Client: What surface of the target does the binder cover?

Consultant: The target is a short-chain dehydrogenase from Oppiidae. The surface in question spans strands, loops and helices, mixing hydrophobic side chains with charged ones. All structures and binding effects we discuss come from computational prediction, not laboratory measurement.

Client: Here is the target sequence: MEIKFTGIGKALVQKLISCEAFVIALDCRVDQLRLLEDEFKGNIETICVDLNDWNGVQSALNSVDRIDLVVNNAGICLLESVGCISEESVDRQLALNTKALINVSQTVAQQWIESARKGAIVNISSQSSMRALRDHLVYCATKGAVDQITRVLALELAAHRIRVNAVQPTVVWTDLAKIVWADPVVSGAMKSRIPMGRFAEPEEVADAVAFLLSDRAAMITGATLPVDGGFLCT

And the starting design, an 84-residue minibinder: MSERSRELLEELLEIFREHGLRTERVEELFDAGELSEEVLEEAVEVFEAIFANARRNPPDPDSFAHAPARRPDRYVRLRRRRRR

A model of the two together, with the target as the first chain:
Amino acid sequence: MEIKFTGIGKALVQKLISCEAFVIALDCRVDQLRLLEDEFKGNIETICVDLNDWNGVQSALNSVDRIDLVVNNAGICLLESVGCISEESVDRQLALNTKALINVSQTVAQQWIESARKGAIVNISSQSSMRALRDHLVYCATKGAVDQITRVLALELAAHRIRVNAVQPTVVWTDLAKIVWADPVVSGAMKSRIPMGRFAEPEEVADAVAFLLSDRAAMITGATLPVDGGFLCT
Amino acid sequence: MSERSRELLEELLEIFREHGLRTERVEELFDAGELSEEVLEEAVEVFEAIFANARRNPPDPDSFAHAPARRPDRYVRLRRRRRR
């Protein structure tokens, strides 16, 4: 029986396990963690924690024996036109997309510094960090912040042999995206803005992440890498 | 094919029909077993949010540029390196 996971997060887990990493996945959704455990048994451990729980995240990360690499993939996007943006929407997107990322990154980096171990962090940003998109005001703001957080972390952590980079995907062809972009007129309009003429596959984002985490990227830090088929270069 | 998944599919298709979107590709994906119950739930929530917004402004390709889940995405954390 095949259990279908979707999204960039599953592709990241698959890629990292194929590179012989042991994955520790943090999520507040117990059902999603259980699906990951069932599919990747023996190569994954899960921790149920709300990334918005500042102290809870620190406790969870400090309870782990050893952390070598970090991928900050968590995020939400709530679409609202200018004039219709609620305070709650702003708070939720900032908390998960920005504040939680800072908390995870500095908590693990401090462990690395105290133990004199090198490390690498990859943040999942977005093409929306660099390009304005209708109805995405708050999301764009949070991803622009992720890019600058990446640069500051890279600057301050470089002396400790800790690299920090971001990827900036375009539309990623997840199972949800297949529904959202099902109308060929809508999807055609977006694909026409991507020079390569297609959406990114989750595995293509995971490949870029794995590269930036690897020792092959030893001189790469503070970078924001488009994985966008050329969307941002035009 | 679960009854819950079929109910969610029908809810999604009704939203599509109400707003003039073509249903055939979603139906093909469902028939192929490619749409989990969770994905269908997320899709219903996404389209409800999009069309609440579109009732004040017509839909625009930018409104779909990021197919966001209204629920948090997966978290991927820490590696305990298995290599030597």

Each step changes the current lead, meaning the best binder so far. If we make Arg79Pro and Arg84Met, do we lose affinity?

Consultant: No, predicted affinity stays about the same. The binder gives up positive charges in its strand and at its tail, but has no reliable placement on the target before or after, so there are no contacts to interpret. The starting design remains the current lead.

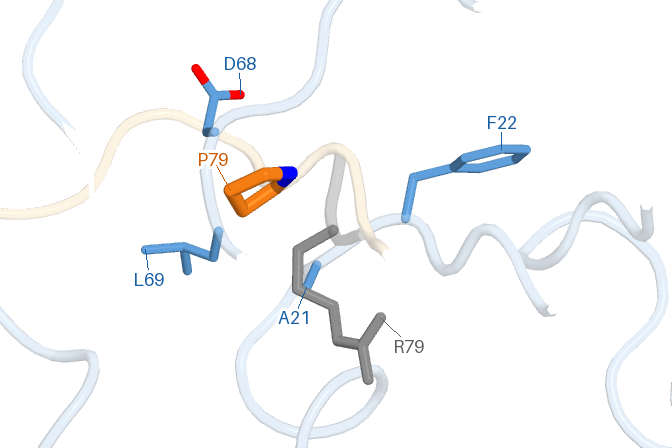
Arg79Pro near target Phe22 and Asp68, with the old binder laid onto the new pose; the old side chain is gray, the new one orange and target residues blue. In every panel, a dashed line is a polar contact in that particular model; the text counts only contacts that most of the models share.

Client: True or false: with Arg22Ser and Ala69Asn, the binder no longer binds as well as the current lead.

Consultant: False; it is predicted to bind better, and both changes carry forward. A defined pose appears, with both loop positions touching the target. Binder Ser22 makes a backbone hydrogen bond to target Asp183, and binder Asn69 pairs backbone to backbone with target Cys77. The new residues may favor suitable loop shapes, though neither can be credited alone.

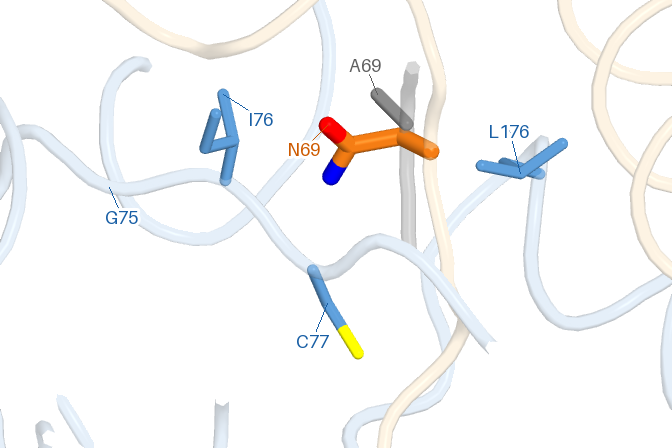
Ala69Asn beside target Gly75, Ile76, Cys77 and Leu176.

Client: Tell me if Asn53Glu with Asp62Tyr compromises binding.

Consultant: Yes, modelled binding is compromised, so neither is kept. In the current lead, Asn53 in the third helix touches target Glu80 and shares a backbone hydrogen bond with target Ser81. Binder Asp62, in the fourth helix, forms a salt bridge with target Arg193. The variant has no dependable pose, perhaps because it brings two acids together while removing that bridge.

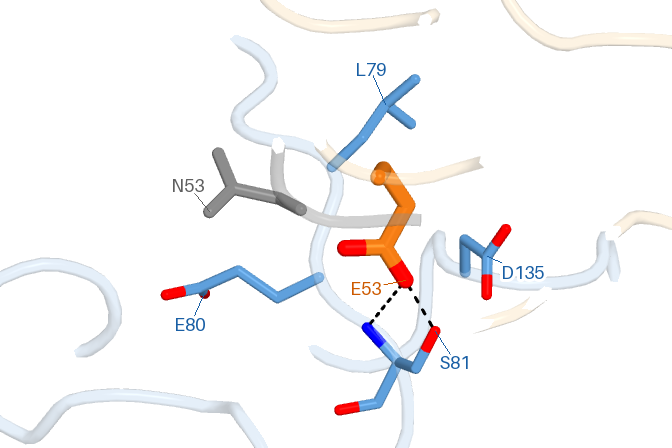
Asn53Glu with target Leu79, Glu80, Ser81 and Asp135.

Client: If we make Pro61Ile, do we lose affinity?

Consultant: No, we gain predicted affinity, and this becomes the current lead. Proline, in the binder's fourth helix, touches only target Ala189. Isoleucine also reaches target Trp181, Val186 and Met190, probably filling that hydrophobic patch better. Elsewhere, binder Asp62 gains a hydrogen bond to the backbone of target Arg134, while binder Asn53 loses its backbone pairing.

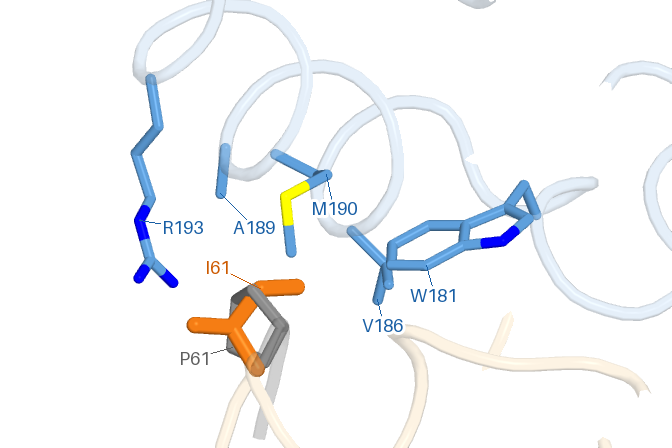
Pro61Ile among target Trp181, Val186, Ala189 and Met190.

Client: True or false: His66Gly with Val76Arg weakens binding.

Consultant: True, it is expected to bind far less well, and both are dropped. Binder His66, in the fourth helix, hydrogen-bonds to target Ser126 and rests against target His136 and Tyr139. Val76, on the binder's strand, grazes target Ile24, Leu26, Val71 and Asn72. Afterward, no clear pose remains. Glycine removes a contacting side chain and arginine brings charge to mostly nonpolar surroundings; either could be responsible.

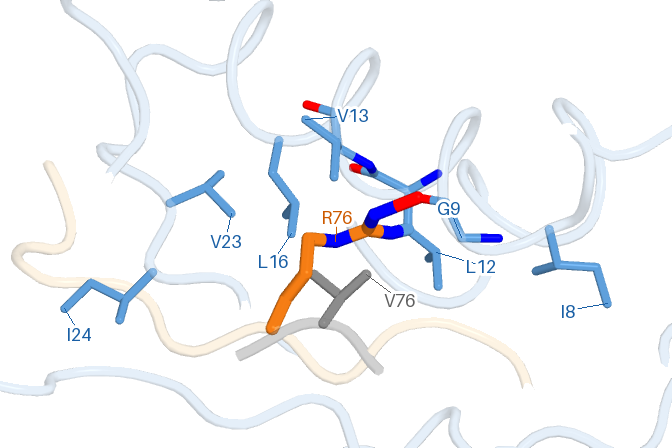
Val76Arg near target Ile8, Leu12, Val23 and Ile24.

Client: Tell me if Phe64Tyr with His66Gln compromises binding.

Consultant: It doesn't; it strengthens predicted binding, and both join the current lead. Binder Tyr64 lies against target Val180, Trp181 and Val186 as phenylalanine does, though without the backbone hydrogen bond to Trp181. Binder Gln66 preserves histidine's contacts and adds target Leu133. That addition may help, but such small differences don't clearly explain the gain.

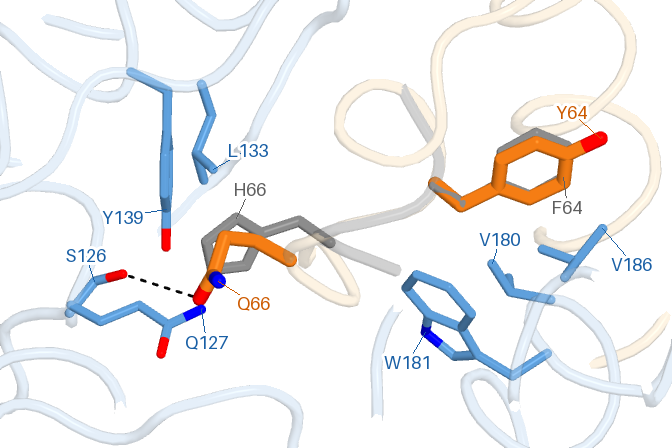
His66Gln and Phe64Tyr with target Ser126, Leu133, Tyr139 and Trp181.

Client: If we make Asp60Glu and Val76Tyr, do we lose affinity?

Consultant: Yes, computed affinity falls sharply, so the current lead stands. Its loop residue Asp60 forms a salt bridge with target Arg134, and its Val76 pairs backbones with target Val71. The variant cannot be placed reliably. Glutamate keeps the charge but reaches farther, and tyrosine may crowd the strand; this step cannot separate those effects.

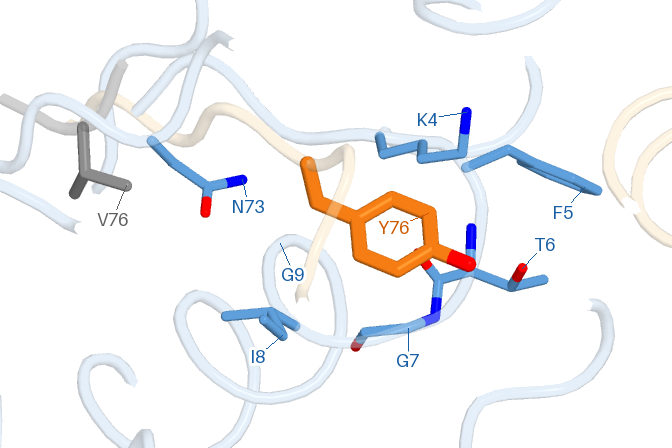
Val76Tyr near target Phe5, Ile8 and Asn73, with the variant laid onto the earlier design's pose.

Client: True or false: with Gln66Phe and Pro68Ala, the binder falls behind the current lead.

Consultant: False; it binds better in the prediction, and we keep both. Binder Phe66 gives up the hydrogen bond to target Ser126 but retains target Leu133, His136 and Tyr139 as neighbors. It adds target Cys77, Gln127, Ser128 and Thr170, plus a backbone hydrogen bond to His136. The ring plausibly fills this pocket more completely. In the adjoining binder loop, Ala68 settles against target Leu176, which proline only brushes, so it may contribute too.

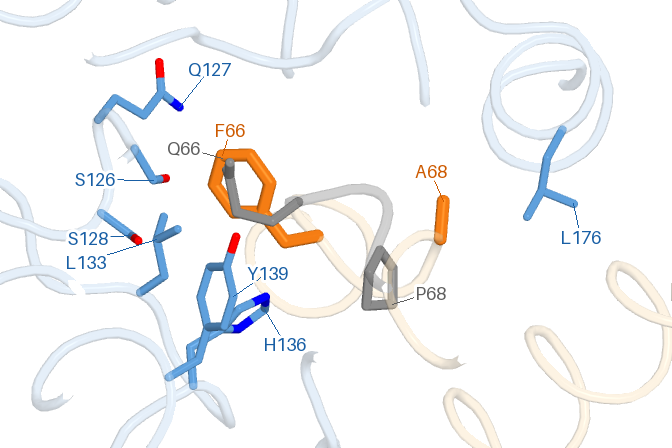
Gln66Phe and Pro68Ala with target Leu133, His136, Tyr139 and Leu176.

Client: Tell me if Glu42Asp with Asp60Gln compromises binding.

Consultant: Yes, predicted binding is severely compromised, and neither stays. Binder Glu42, in the third helix, leans on target Leu176, while binder Asp60 pairs with target Arg134. With one shortened and the other neutralized, the pose becomes uncertain. Both steps replacing Asp60 fare badly, suggesting its length and charge matter, but each includes another change.

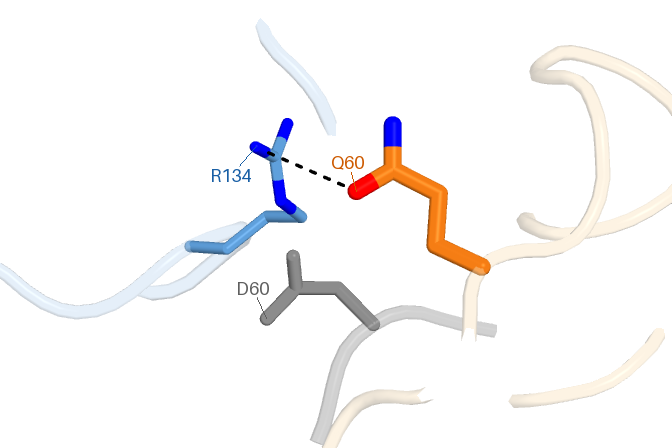
Asp60Gln beside target Arg134.

Client: If we make Phe66Thr, do we lose affinity?

Consultant: Yes, modelled affinity falls, so phenylalanine stays. Threonine hydrogen-bonds to target His136 and still touches target Tyr139, but loses the rest of the pocket. Binder Asn69 also loses its backbone pairing with target Cys77. This lone change suggests that a small polar group cannot replace the ring's broad packing.

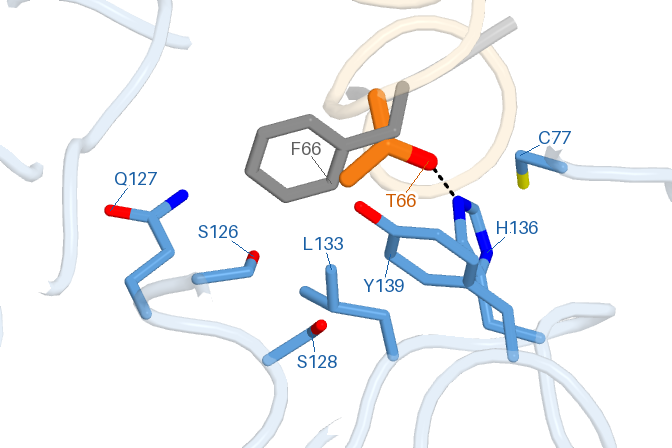
Phe66Thr among target Cys77, Leu133, His136 and Tyr139.

Client: True or false: Arg70Tyr with Arg74Glu weakens binding.

Consultant: True, it is predicted to bind less well, and both loop changes are discarded. Binder position 70 only skims the target either way. Binder Arg74, however, has a salt bridge to target Asp27 and a backbone hydrogen bond to target Asn73. Glutamate loses both, keeping only contact with target Phe5. Charge reversal is a likely cause, although binder Phe66 also loses some packing.

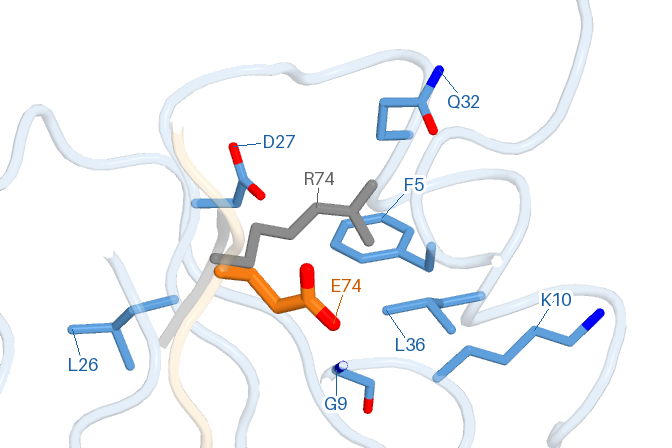
Arg74Glu near target Phe5, Asp27 and Gln32.

Client: Tell me if Ile50Ala with Tyr75Leu compromises binding.

Consultant: Yes, computed binding suffers greatly, and the current lead is unchanged. Its Ile50, in the third helix, lightly touches target Leu79, while its strand residue Tyr75 nestles among target Leu51, Asn72, Asn73, Ala74 and Val104. Shrinking both leaves no trustworthy pose. Lost packing, at the interface or within the binder, could explain it.

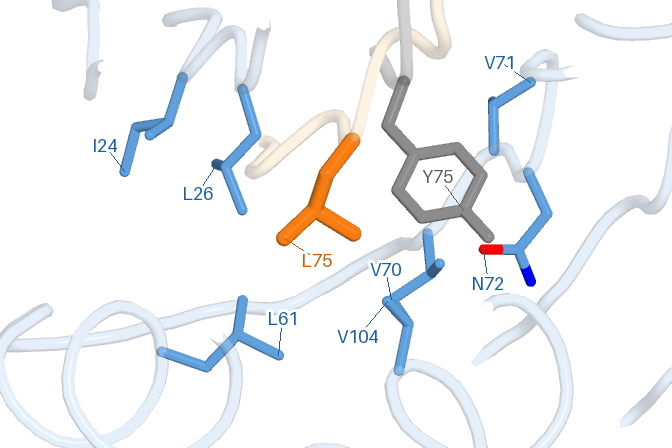
Tyr75Leu near target Ile24, Leu26, Asn72 and Val104.

Client: If we make Glu38Ala and Tyr64Phe, do we lose affinity?

Consultant: Yes, predicted affinity drops steeply, so neither is adopted. Binder Glu38, in the third helix, has glancing contact with target Glu2 and Ile3, which alanine loses. Binder Phe64 keeps target Trp181 and Val186 and regains Val180. Elsewhere, binder Asn53 and Arg55 lose contacts with target Ser81. These modest shifts don't account for so large a drop.

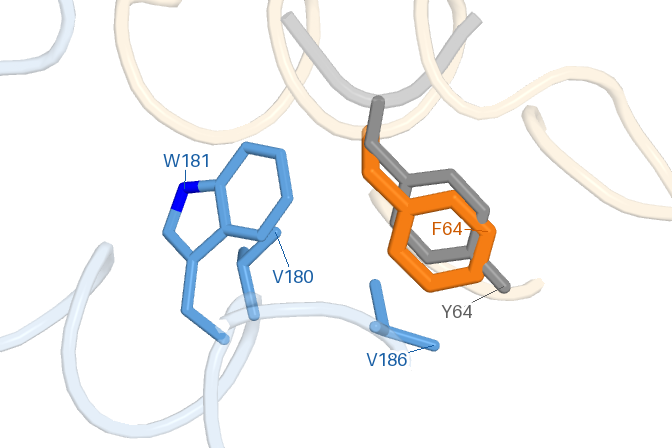
Tyr64Phe against target Val180, Trp181 and Val186.

Client: True or false: with Glu41Asp and Arg77Lys, the binder no longer matches the current lead.

Consultant: True, expected binding is much weaker, and both are set aside. Binder position 41, in the third helix, has no lasting target contact either way. On the binder's strand, Lys77 keeps arginine's backbone pairing with target Ile24, but its packing moves from target Leu26, Leu61 and Ile67 to Ile24, Val70 and Val104. Lysine's concentrated charge may be costly there, or aspartate may destabilize the helix.

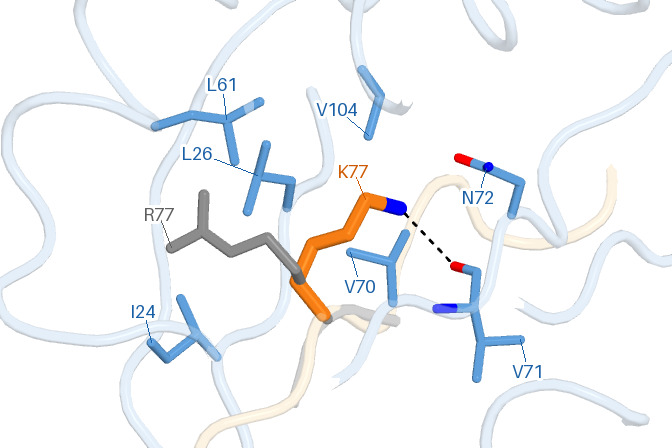
Arg77Lys among target Ile24, Leu26, Val70 and Val104.

Client: Tell me if Tyr75Leu with Arg77Val compromises binding.

Consultant: It doesn't; modelled binding strengthens, making this the current lead. Binder Leu75 keeps target Leu51, Asn72 and Val104, and adds packing and a backbone pairing with target Leu26. Binder Val77 holds the pairing with target Ile24 and sits against that residue and target Ile67 and Val70. An uncharged, strand-favoring side chain plausibly suits this hydrophobic surface. Tyr75Leu fares badly alongside Ile50Ala, so its earlier result evidently depends on the accompanying change.

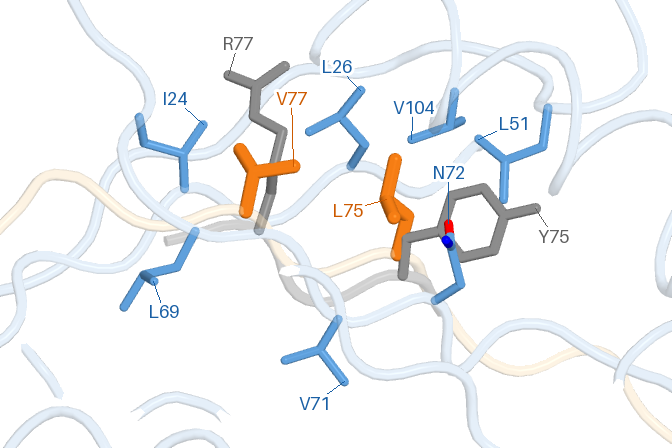
Tyr75Leu and Arg77Val with target Ile24, Leu26, Leu51 and Val104.

Client: Which design comes out best overall?

Consultant: That one, which is predicted to bind far better than the start, with a confidently modelled interface. It carries Arg22Ser, Pro61Ile, Phe64Tyr, His66Phe, Pro68Ala, Ala69Asn, Tyr75Leu and Arg77Val.

Its sequence is: MSERSRELLEELLEIFREHGLSTERVEELFDAGELSEEVLEEAVEVFEAIFANARRNPPDIDSYAFAANRRPDRLVVLRRRRRR

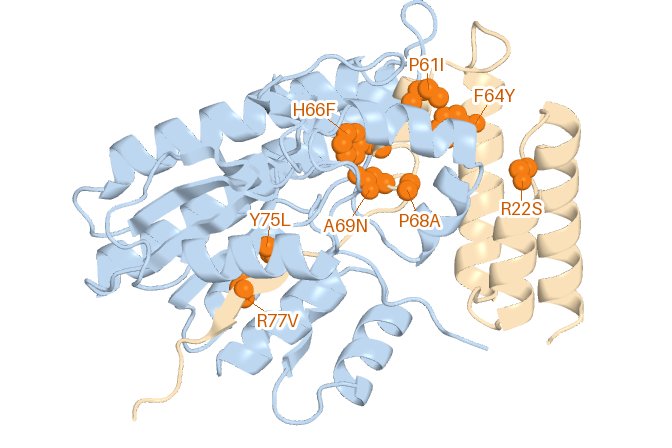
The whole final complex, with the target pale blue, the binder pale orange and side chains that differ from the start as orange spheres.

Client: So what does this target want from a binder?

Consultant: The predictions favor hydrophobic packing from the binder's fourth helix: isoleucine at 61 against target Trp181 and Met190, and phenylalanine at 66 beside target His136 and Tyr139. Single changes support both. Paired changes favor binder Ser22, Tyr64, Ala68 and Asn69, along with a strand of aliphatic residues at 75 to 77 that pairs with the target's backbone.

They also favor keeping three salt bridges, from binder Asp60, Asp62 and Arg74 to target Arg134, Arg193 and Asp27 respectively. They argue against a small side chain at binder position 66 and, less certainly because those changes come in pairs, against bulky residues at 76, lysine at 77, and acids facing the target's own acids.